# Substitutions in an antibody Fv against a coral RING domain

Target, a RING-type domain-containing protein from Scleractinia: MNPGLVGMIFVFVDELSTGQTCSICLVAMRNPVQTMCGHRFCESCLLGTFREGHAQVCPQDRNPIPEDGGFFRDVAWERDILSLRVKCKKSGRGCDWTGQLTSLRGTLYLMRI

Starting Fv, with heavy (HC) and light (LC) chains each numbered sequentially: VH: QVQLQESGAEVMKPGASVKISCKATGYIFSIAYMEWMKQRPGGGLEYIGEIFLPLGKPYYNEKFKGKATFTADTSSNTAYMQLSSLTSEDSAVYYCARLTKKSTYWGQGTTLTVSS VL: DIELTQSPATLSVTPGDSVSLSCRASQSPYKYLHWYQQKSHEPPRLLIKYASTLESGIPSRFSGSGSGTDFTLSINSVETEDFGMYFCGQYYGGDLTFGGGTKLEIK

This is the structural model for those sequences.
């Protein structure tokens, strides 16, 4: 926990790859899941696409997603995303911290793209 | 409260094109599907297709490929369906529908009349 | 696509009668079979979801049954507000499909 970082604005040190960005929310994936058809999303984003009364499908390709076992938490990908380097935005705030994204867990912060 | 408001009734000549709008209020437009349905007088509903708004990715029922084109403008929370090369067979009520995990919402319907 | 065939096309009944409407699917939509009521100049209203689950706010005189390819909507003691069109719809397949409808009309 880094209490001096609360409320600070952060940016990624390096440009995100397409595999690191959720195509639904357009930001770095949080709690990544992978469908059996090989597409990744934030868990909350994928769950938000499922419709009452409908069979579940992947929003990328409409392949079926079974209600049980149709997607899984991508723990390795989550670890890779949490290891991405982030830094305080230098303008006007007096913060010069840099570190891994995982260091911000449990801290109230803002990410700027 | 989610509401879907469609554009008003249209009277068109054969061969023309028409663009029906569906404006959504009361929710975040960009994280959902918008579905489109056709209903002829006295007939059942036909599924035209849908658009997944975050990707801008349309899907068309094979029967309506080349007939219908879906677009959306997330800044105005409006989905559009264009119908091309109109014939009398396109005369119908057209509904947009917005489906979420908890609820289904329907527009009020747009009546299209194609007459020679 | 899963074709839904409804029968009969028209039911003429007196208020107080009990009726059953049939929906037959060309292949199973599993649990993703739903029933709708539609009044003139209105969008459809969901009655029964997942073949047999009554939607919130729908009177208990409506019930759904069936599985596989054969589904039934039952109305116990029809009331005057029940006259109109009834459709089954399936949301399992890639293309959503609907039955042709049954018109419930006053005798």
């Amino acid at each position: 926990m880094n209490p001096g970082l609360v409320g600070m604005i952060f940016v990624f040190v390096d440009e995100l790859s397409t595999g690191q960005t959720c195509s639904i929310c357009l930001v770095a994936m949080r709690n990544p899941v992978q469908t059996m058809c090989g597409h990744r999303f934030c868990e909350s984003c994928l769950l938000g696409t499922f419709r009452e009364g409908h069979a579940q499908v992947c929003p990328q390709d409409r392949n079926p997603i079974p209600e049980d076992g149709g997607f899984f938490r991508d723990v390795a990908w989550e670890r890779d995303i949490l290891s991405l380097r982030v830094k305080c935005k230098k303008s006007g705030r007096g913060c010069d911290w840099t570190g891994q994204l995982t260091s911000l867990r449990g801290t109230l912060y803002l990410m700027r793209i | 409260q989610v509401q879907l408001q469609e554009s008003g009734a249209e009277v068109m000549k054969p061969g023309a094109s028409v663009k029906i709008s569906c404006k959504a209020t009361g929710y975040i437009f960009s994280i959902a599907y918008m579905e489109w349905m056709k209903q002829r007088p006295g007939g059942g509903l036909e599924y035209i297709g849908e658009i997944f708004l975050p990707l801008g990715k349309p899907y068309y029922n094979e029967k309506f490929k080349g007939k219908a084109t879906f677009t959306a403008d997330t800044s105005s929370n409006t989905a559009y369906m264009q119908l091309s090369s109109l014939t009398s067979e396109d005369s119908a009520v057209y509904y947009c529908a917005r489906l979420t995990k908890k609820s289904t919402y329907w527009g009020q319907g747009t009546t299209l009349t194609v007459s020679s | 696509d899963i074709e839904l065939t409804q029968s009969p096309a028209t039911l003429s009944v007196t208020p107080g009668d009990s009726v059953s409407l049939s929906c037959r699917a060309s292949q199973s939509p599993y649990k993703y079979l739903h029933w709708y009521q539609q009044k003139s100049h209105e969008p459809p209203r969901l009655l029964i979801k997942y073949a047999s689950t009554l939607e919130s706010g729908i009177p208990s005189r409506f019930s759904g049954s069936g599985s596989g390819t054969d589904f039934t909507l039952s109305i116990n003691s029809v009331e005057t507000e029940d006259f109109g069109m009834y459709f089954c719809g399936q949301y399992y397949g890639g293309d959503l499909t609907f039955g042709g409808g049954t018109k419930l009309e006053i005798k």

All structures and binding outcomes here were computed, not measured.

## HC I31V and Y33S

In CDR-H1, HC I31 lay against target I24, and HC Y33 against target T49 and R51. Introducing I31V and Y33S lowered predicted affinity. The valine only grazed target G48, and the serine kept R51 but lost T49, suggesting that the smaller pair covered this surface poorly.

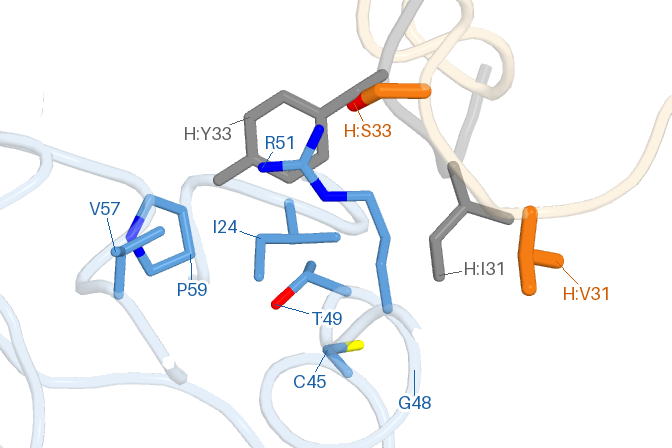
HC I31V and Y33S near target I24, G48, T49 and R51, with old side chains gray, new ones orange and target residues blue. Here and below, any dashes link polar atoms that lie close in one sampled model; the text goes by what most predictions agree on, which may be fewer bonds.

## HC L55P

HC L55 in CDR-H2 touched target S23 and Q60. There was reason to expect weaker binding with L55P. Proline met target I24 and L26 instead, and HC K57 lost its hydrogen bond to the target Q60 backbone, perhaps because proline reshaped the loop.

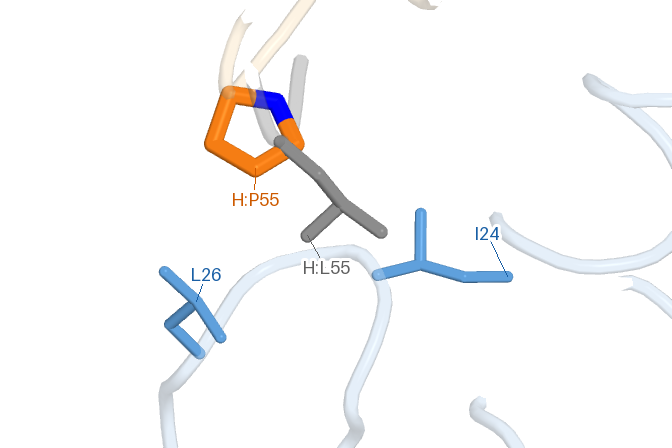
HC L55P with target I24 and L26.

## LC Y32I and Y91D

LC Y32 in CDR-L1 touched target H54 and A55 and hydrogen-bonded to E67. LC Y91 in CDR-L3 lay against target G53 and H54 and shared a backbone hydrogen bond with A55. The Y32I/Y91D candidate was predicted to bind far less tightly than the baseline. No reliable pose emerged, so its contacts were unknown, but removing both rings plausibly left this target loop unsupported.

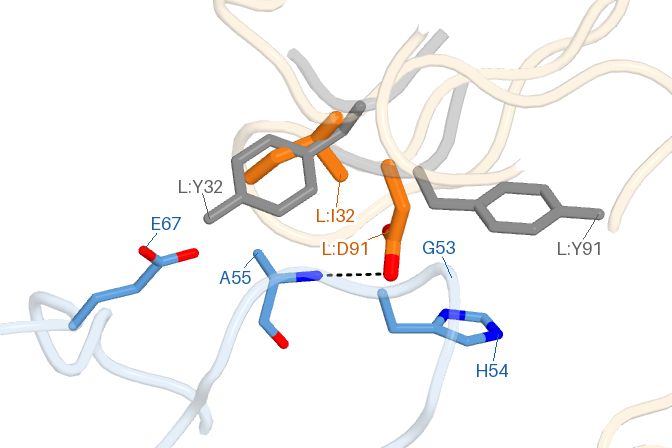
LC Y32I and Y91D with target G53, H54, A55 and E67.

## HC I31V

Alone, I31V trimmed a methyl group from the HC residue touching target I24. Predicted binding was about equal to the baseline's. Valine held no steady contact, so that contact looked dispensable, pointing to HC Y33S as the likelier cause of the earlier loss. The baseline kept isoleucine.

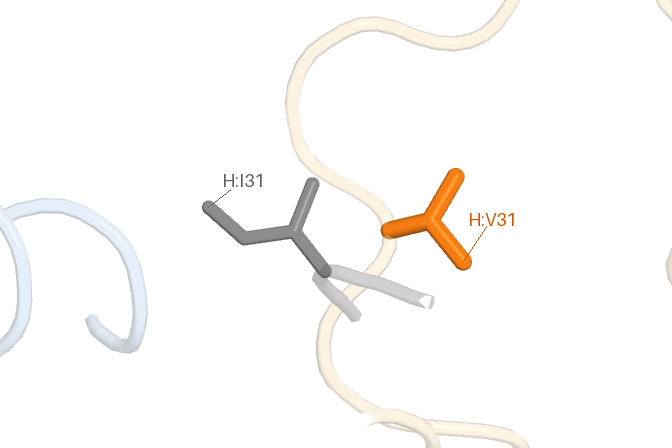
HC I31V, with no target residue close enough to draw.

## HC I31F and T100M

HC I31 touched target I24, while HC T100 in CDR-H3 bonded backbone to backbone with target E52. The model suggested that I31F with T100M left affinity where it was. Phenylalanine still met target I24, and methionine added G53 while keeping the backbone bond, which needs no particular side chain. Neither was retained.

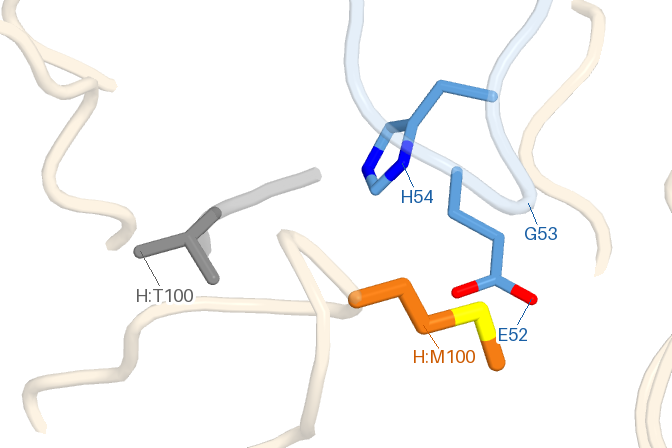
HC T100M with target E52, G53 and H54.

## HC K101P

HC K101 in CDR-H3 brushed target L47, F50 and E52. Introducing K101P reduced predicted affinity. Proline settled against target E52 and G53, and its neighbors gained backbone hydrogen bonds. However, HC E35 lost its bond to target H54, and CDR-H2 lost contacts with target I24 and Q60. Stiffening the loop may have shifted the wider fit.

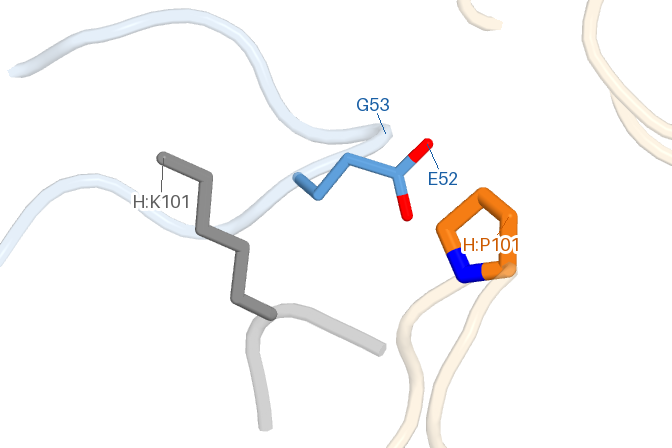
HC K101P with target E52 and G53.

## HC Y59L

HC Y59 in CDR-H2 rested against target R62. Y59L was expected to weaken binding. Leucine still reached R62, though HC L55 lost target Q60. A flat aromatic ring probably suited arginine's guanidinium group better than a branched aliphatic side chain did.

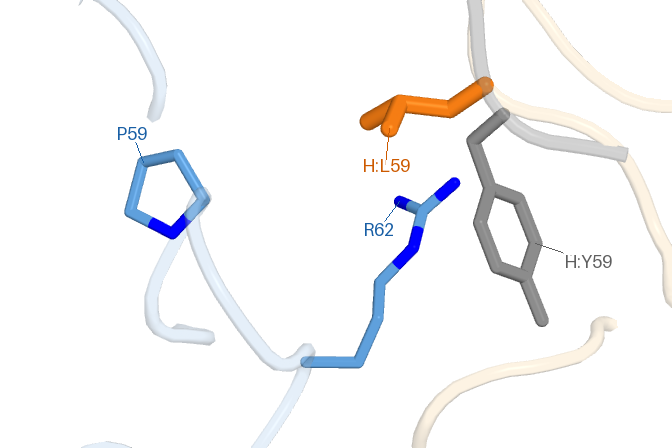
HC Y59L with target P59 and R62.

## HC L99S

HC L99 in CDR-H3 contacted target R51 and H54. The L99S candidate was predicted to bind far more tightly and became the baseline. Serine kept only the R51 contact, and LC L96 also lost target H54. Meanwhile, LC Y50 gained a hydrogen bond to target E52, and HC I31 reached target T49. A small polar residue may have relieved crowding beside this polar target loop.

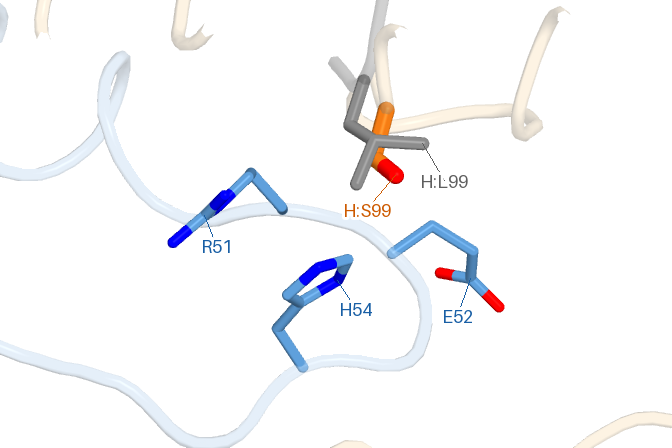
HC L99S with target R51, E52 and H54.

## HC F52L and LC K49S

HC F52 in CDR-H2 touched target I24, T49 and P59, and framework residue LC K49 formed a salt bridge with target E52. Computed binding with F52L and K49S roughly matched the baseline, which stayed unchanged. Leucine kept only target T49, and serine made no lasting contact. The salt bridge may have barely repaid the cost of stripping water from its charges.

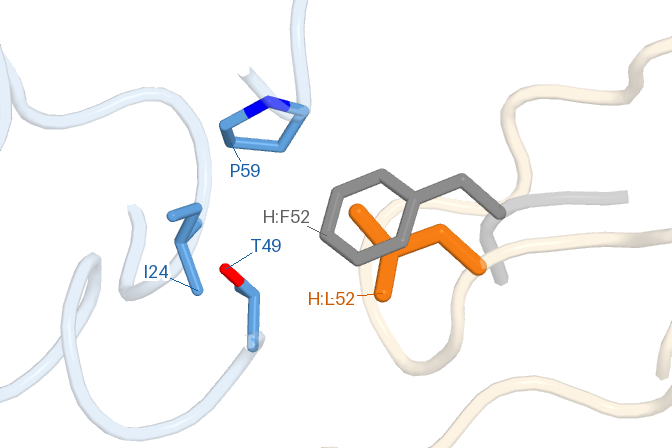
HC F52L with target I24, T49 and P59.

## LC Y32G

LC Y32 lay against target H54 and A55 and bonded to E67. The model suggested that Y32G left affinity lower than before. Glycine merely grazed target G53, while the LC K31 salt bridge to target E67 and the LC G94 backbone bond to target R62 disappeared. The ring probably helped position the target for these neighbors.

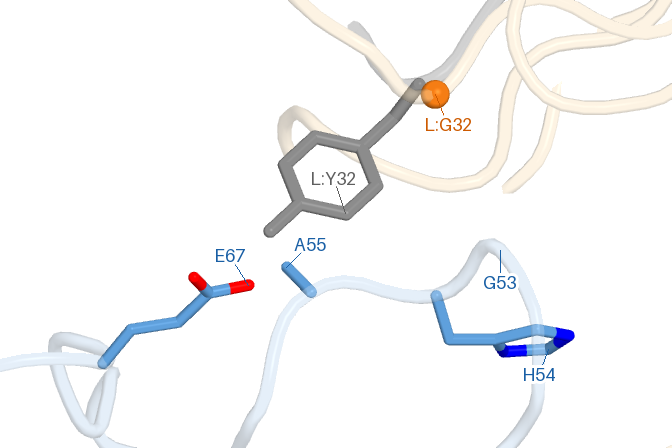
LC Y32G with target G53, H54, A55 and E67.

## HC E35P and LC Y32F

HC E35 in CDR-H1 formed a salt bridge with target R51 and a hydrogen bond to H54. LC Y32 contacted target H54, A55 and E67. Introducing E35P and Y32F raised predicted affinity, and both joined HC L99S in the baseline.

Proline only brushed target R51. Phenylalanine gave up the hydrogen bond to target E67 but covered G53, H54 and A55, and LC L96 regained target H54. Closer nonpolar packing may have outweighed the lost polar bonds, although neither substitution was tested alone.

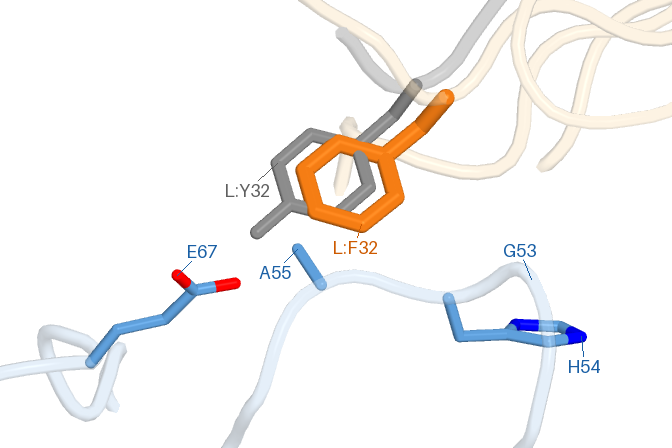
LC Y32F with target G53, H54, A55 and E67.

## HC K101S and LC Y50H

HC K101 skimmed target L47, G48 and F50 through E52. LC Y50 in CDR-L2 hydrogen-bonded to target E52 and the G53 backbone. K101S with Y50H was expected to make binding neither stronger nor weaker, and the pair was not kept. Serine remained peripheral and histidine simply touched target G53, suggesting that the tyrosine's hydrogen bonds were not essential.

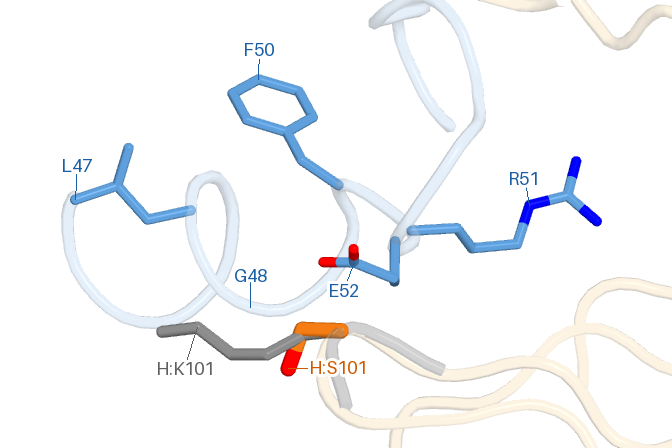
HC K101S with target L47, G48, F50, R51 and E52.

## HC S99T and LC L96R

HC S99 now made only glancing contact with target R51 and H54, while LC L96 in CDR-L3 rested on that histidine. The S99T/L96R candidate was predicted to bind far less tightly than the baseline. Threonine pressed against target R51, and the new arginine kept H54 but brought its positive charge close to R51. Repulsion was a likely cause, though added bulk at HC 99 could have contributed.

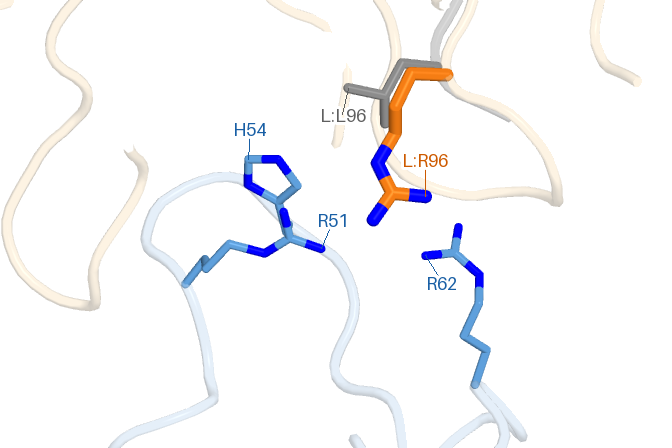
LC L96R with target R51, H54 and R62.

## HC Y33F and LC F32H

HC Y33 touched target R51, and LC F32 covered target G53 through A55. Predicted binding with Y33F and F32H was worse than the baseline's. The new phenylalanine met target T49 and R51, while histidine kept target H54 and A55 and bonded to the G53 backbone. These contacts did not explain the loss, which could have come from either substitution.

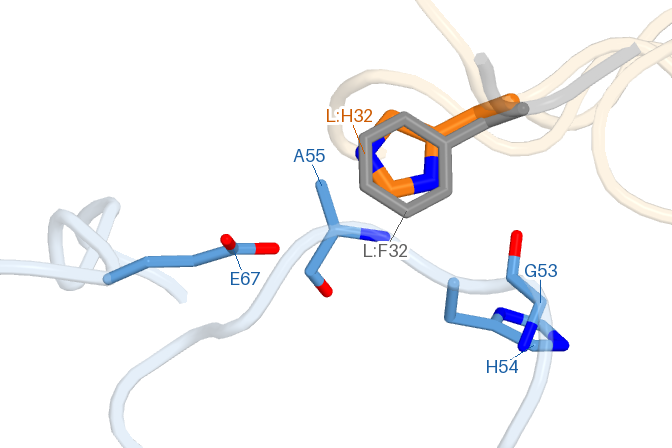
LC F32H with target G53, H54, A55 and E67.

## HC L55I

HC L55 still touched target S23 and Q60. The model suggested that L55I lowered affinity. Isoleucine kept S23 but traded Q60 for P59, and LC Y50 lost its bond to target E52. As with proline earlier, the result suggested that leucine's shape mattered beyond its hydrophobicity.

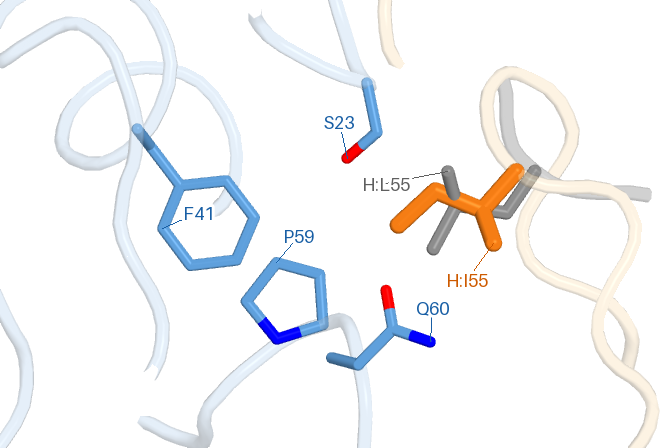
HC L55I with target S23, F41, P59 and Q60.

## LC T53I

LC T53 in CDR-L2 had no stable target contact. Introducing T53I kept predicted affinity about the same, and the baseline stood. Isoleucine did not engage the target either. The bond from LC Y50 to target E52 vanished here too, making it a poor explanation for the previous candidate's loss.

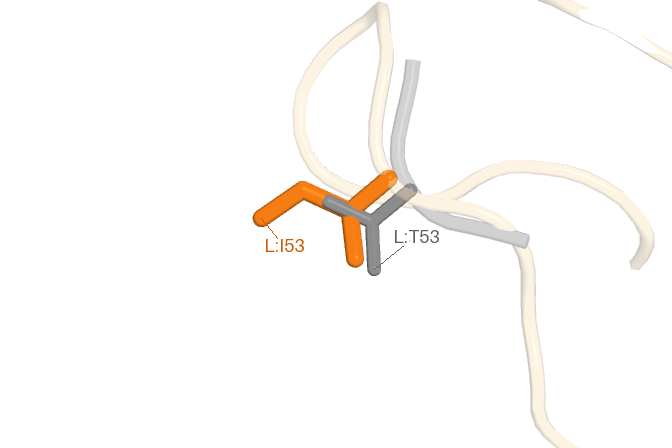
LC T53I, with no target residue close enough to draw.

## HC K57P and LC Y91F

HC K57 in CDR-H2 hydrogen-bonded to the target Q60 backbone, and LC Y91 engaged target G53 through A55. There was reason to expect weaker binding from K57P with Y91F. Phenylalanine preserved the tyrosine's contacts, whereas proline lost the bond and only skimmed target P59 and Q60. HC L55 also lost target Q60. Proline was therefore the likelier cause, though it was not tested alone.

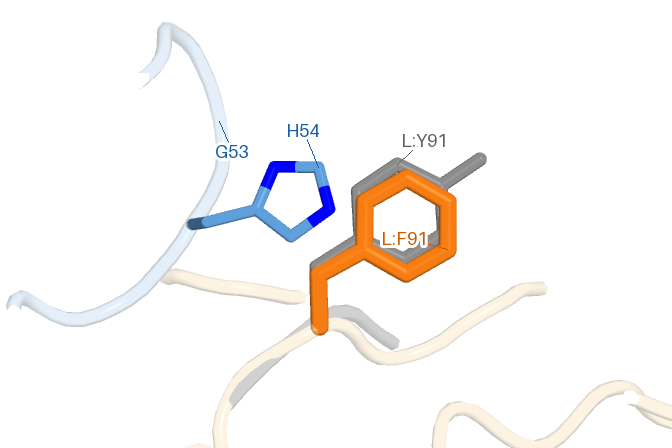
LC Y91F with target G53 and H54.

## The resulting design and the target's preferences

The best design carried HC E35P, HC L99S and LC Y32F. It had a confidently modelled interface and was predicted to bind far better than the start.

Final sequence: VH: QVQLQESGAEVMKPGASVKISCKATGYIFSIAYMPWMKQRPGGGLEYIGEIFLPLGKPYYNEKFKGKATFTADTSSNTAYMQLSSLTSEDSAVYYCARSTKKSTYWGQGTTLTVSS VL: DIELTQSPATLSVTPGDSVSLSCRASQSPYKFLHWYQQKSHEPPRLLIKYASTLESGIPSRFSGSGSGTDFTLSINSVETEDFGMYFCGQYYGGDLTFGGGTKLEIK

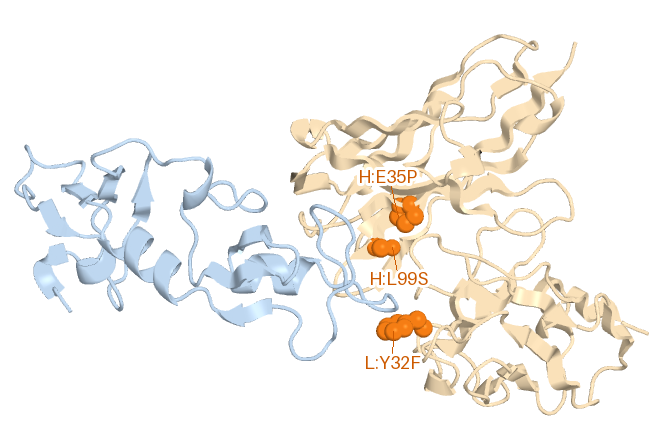
The final complex, with the target pale blue, the binder pale orange and the substituted side chains as orange spheres.

The predictions favored an uncrowded, largely aromatic cradle for the target loop from R51 to A55. That meant a small serine at HC 99, rings at HC 33, LC 32 and LC 91, and leucine at LC 96. Phenylalanine at LC 32 did best together with proline at HC 35. In CDR-H2, the favored residues were HC L55 and K57 against target Q60, and HC Y59 against target R62. HC E50 formed salt bridges with target R51 and R62 but was never varied.

HC 31, 52 and 100 and LC 49, 50 and 53 tolerated the substitutions tried, without predicted gain. The predictions argued against stripping the cradle's rings, placing proline at HC 55, 57 or 101, and adding positive charge or bulk beside target R51, although several of these warnings rested on paired substitutions.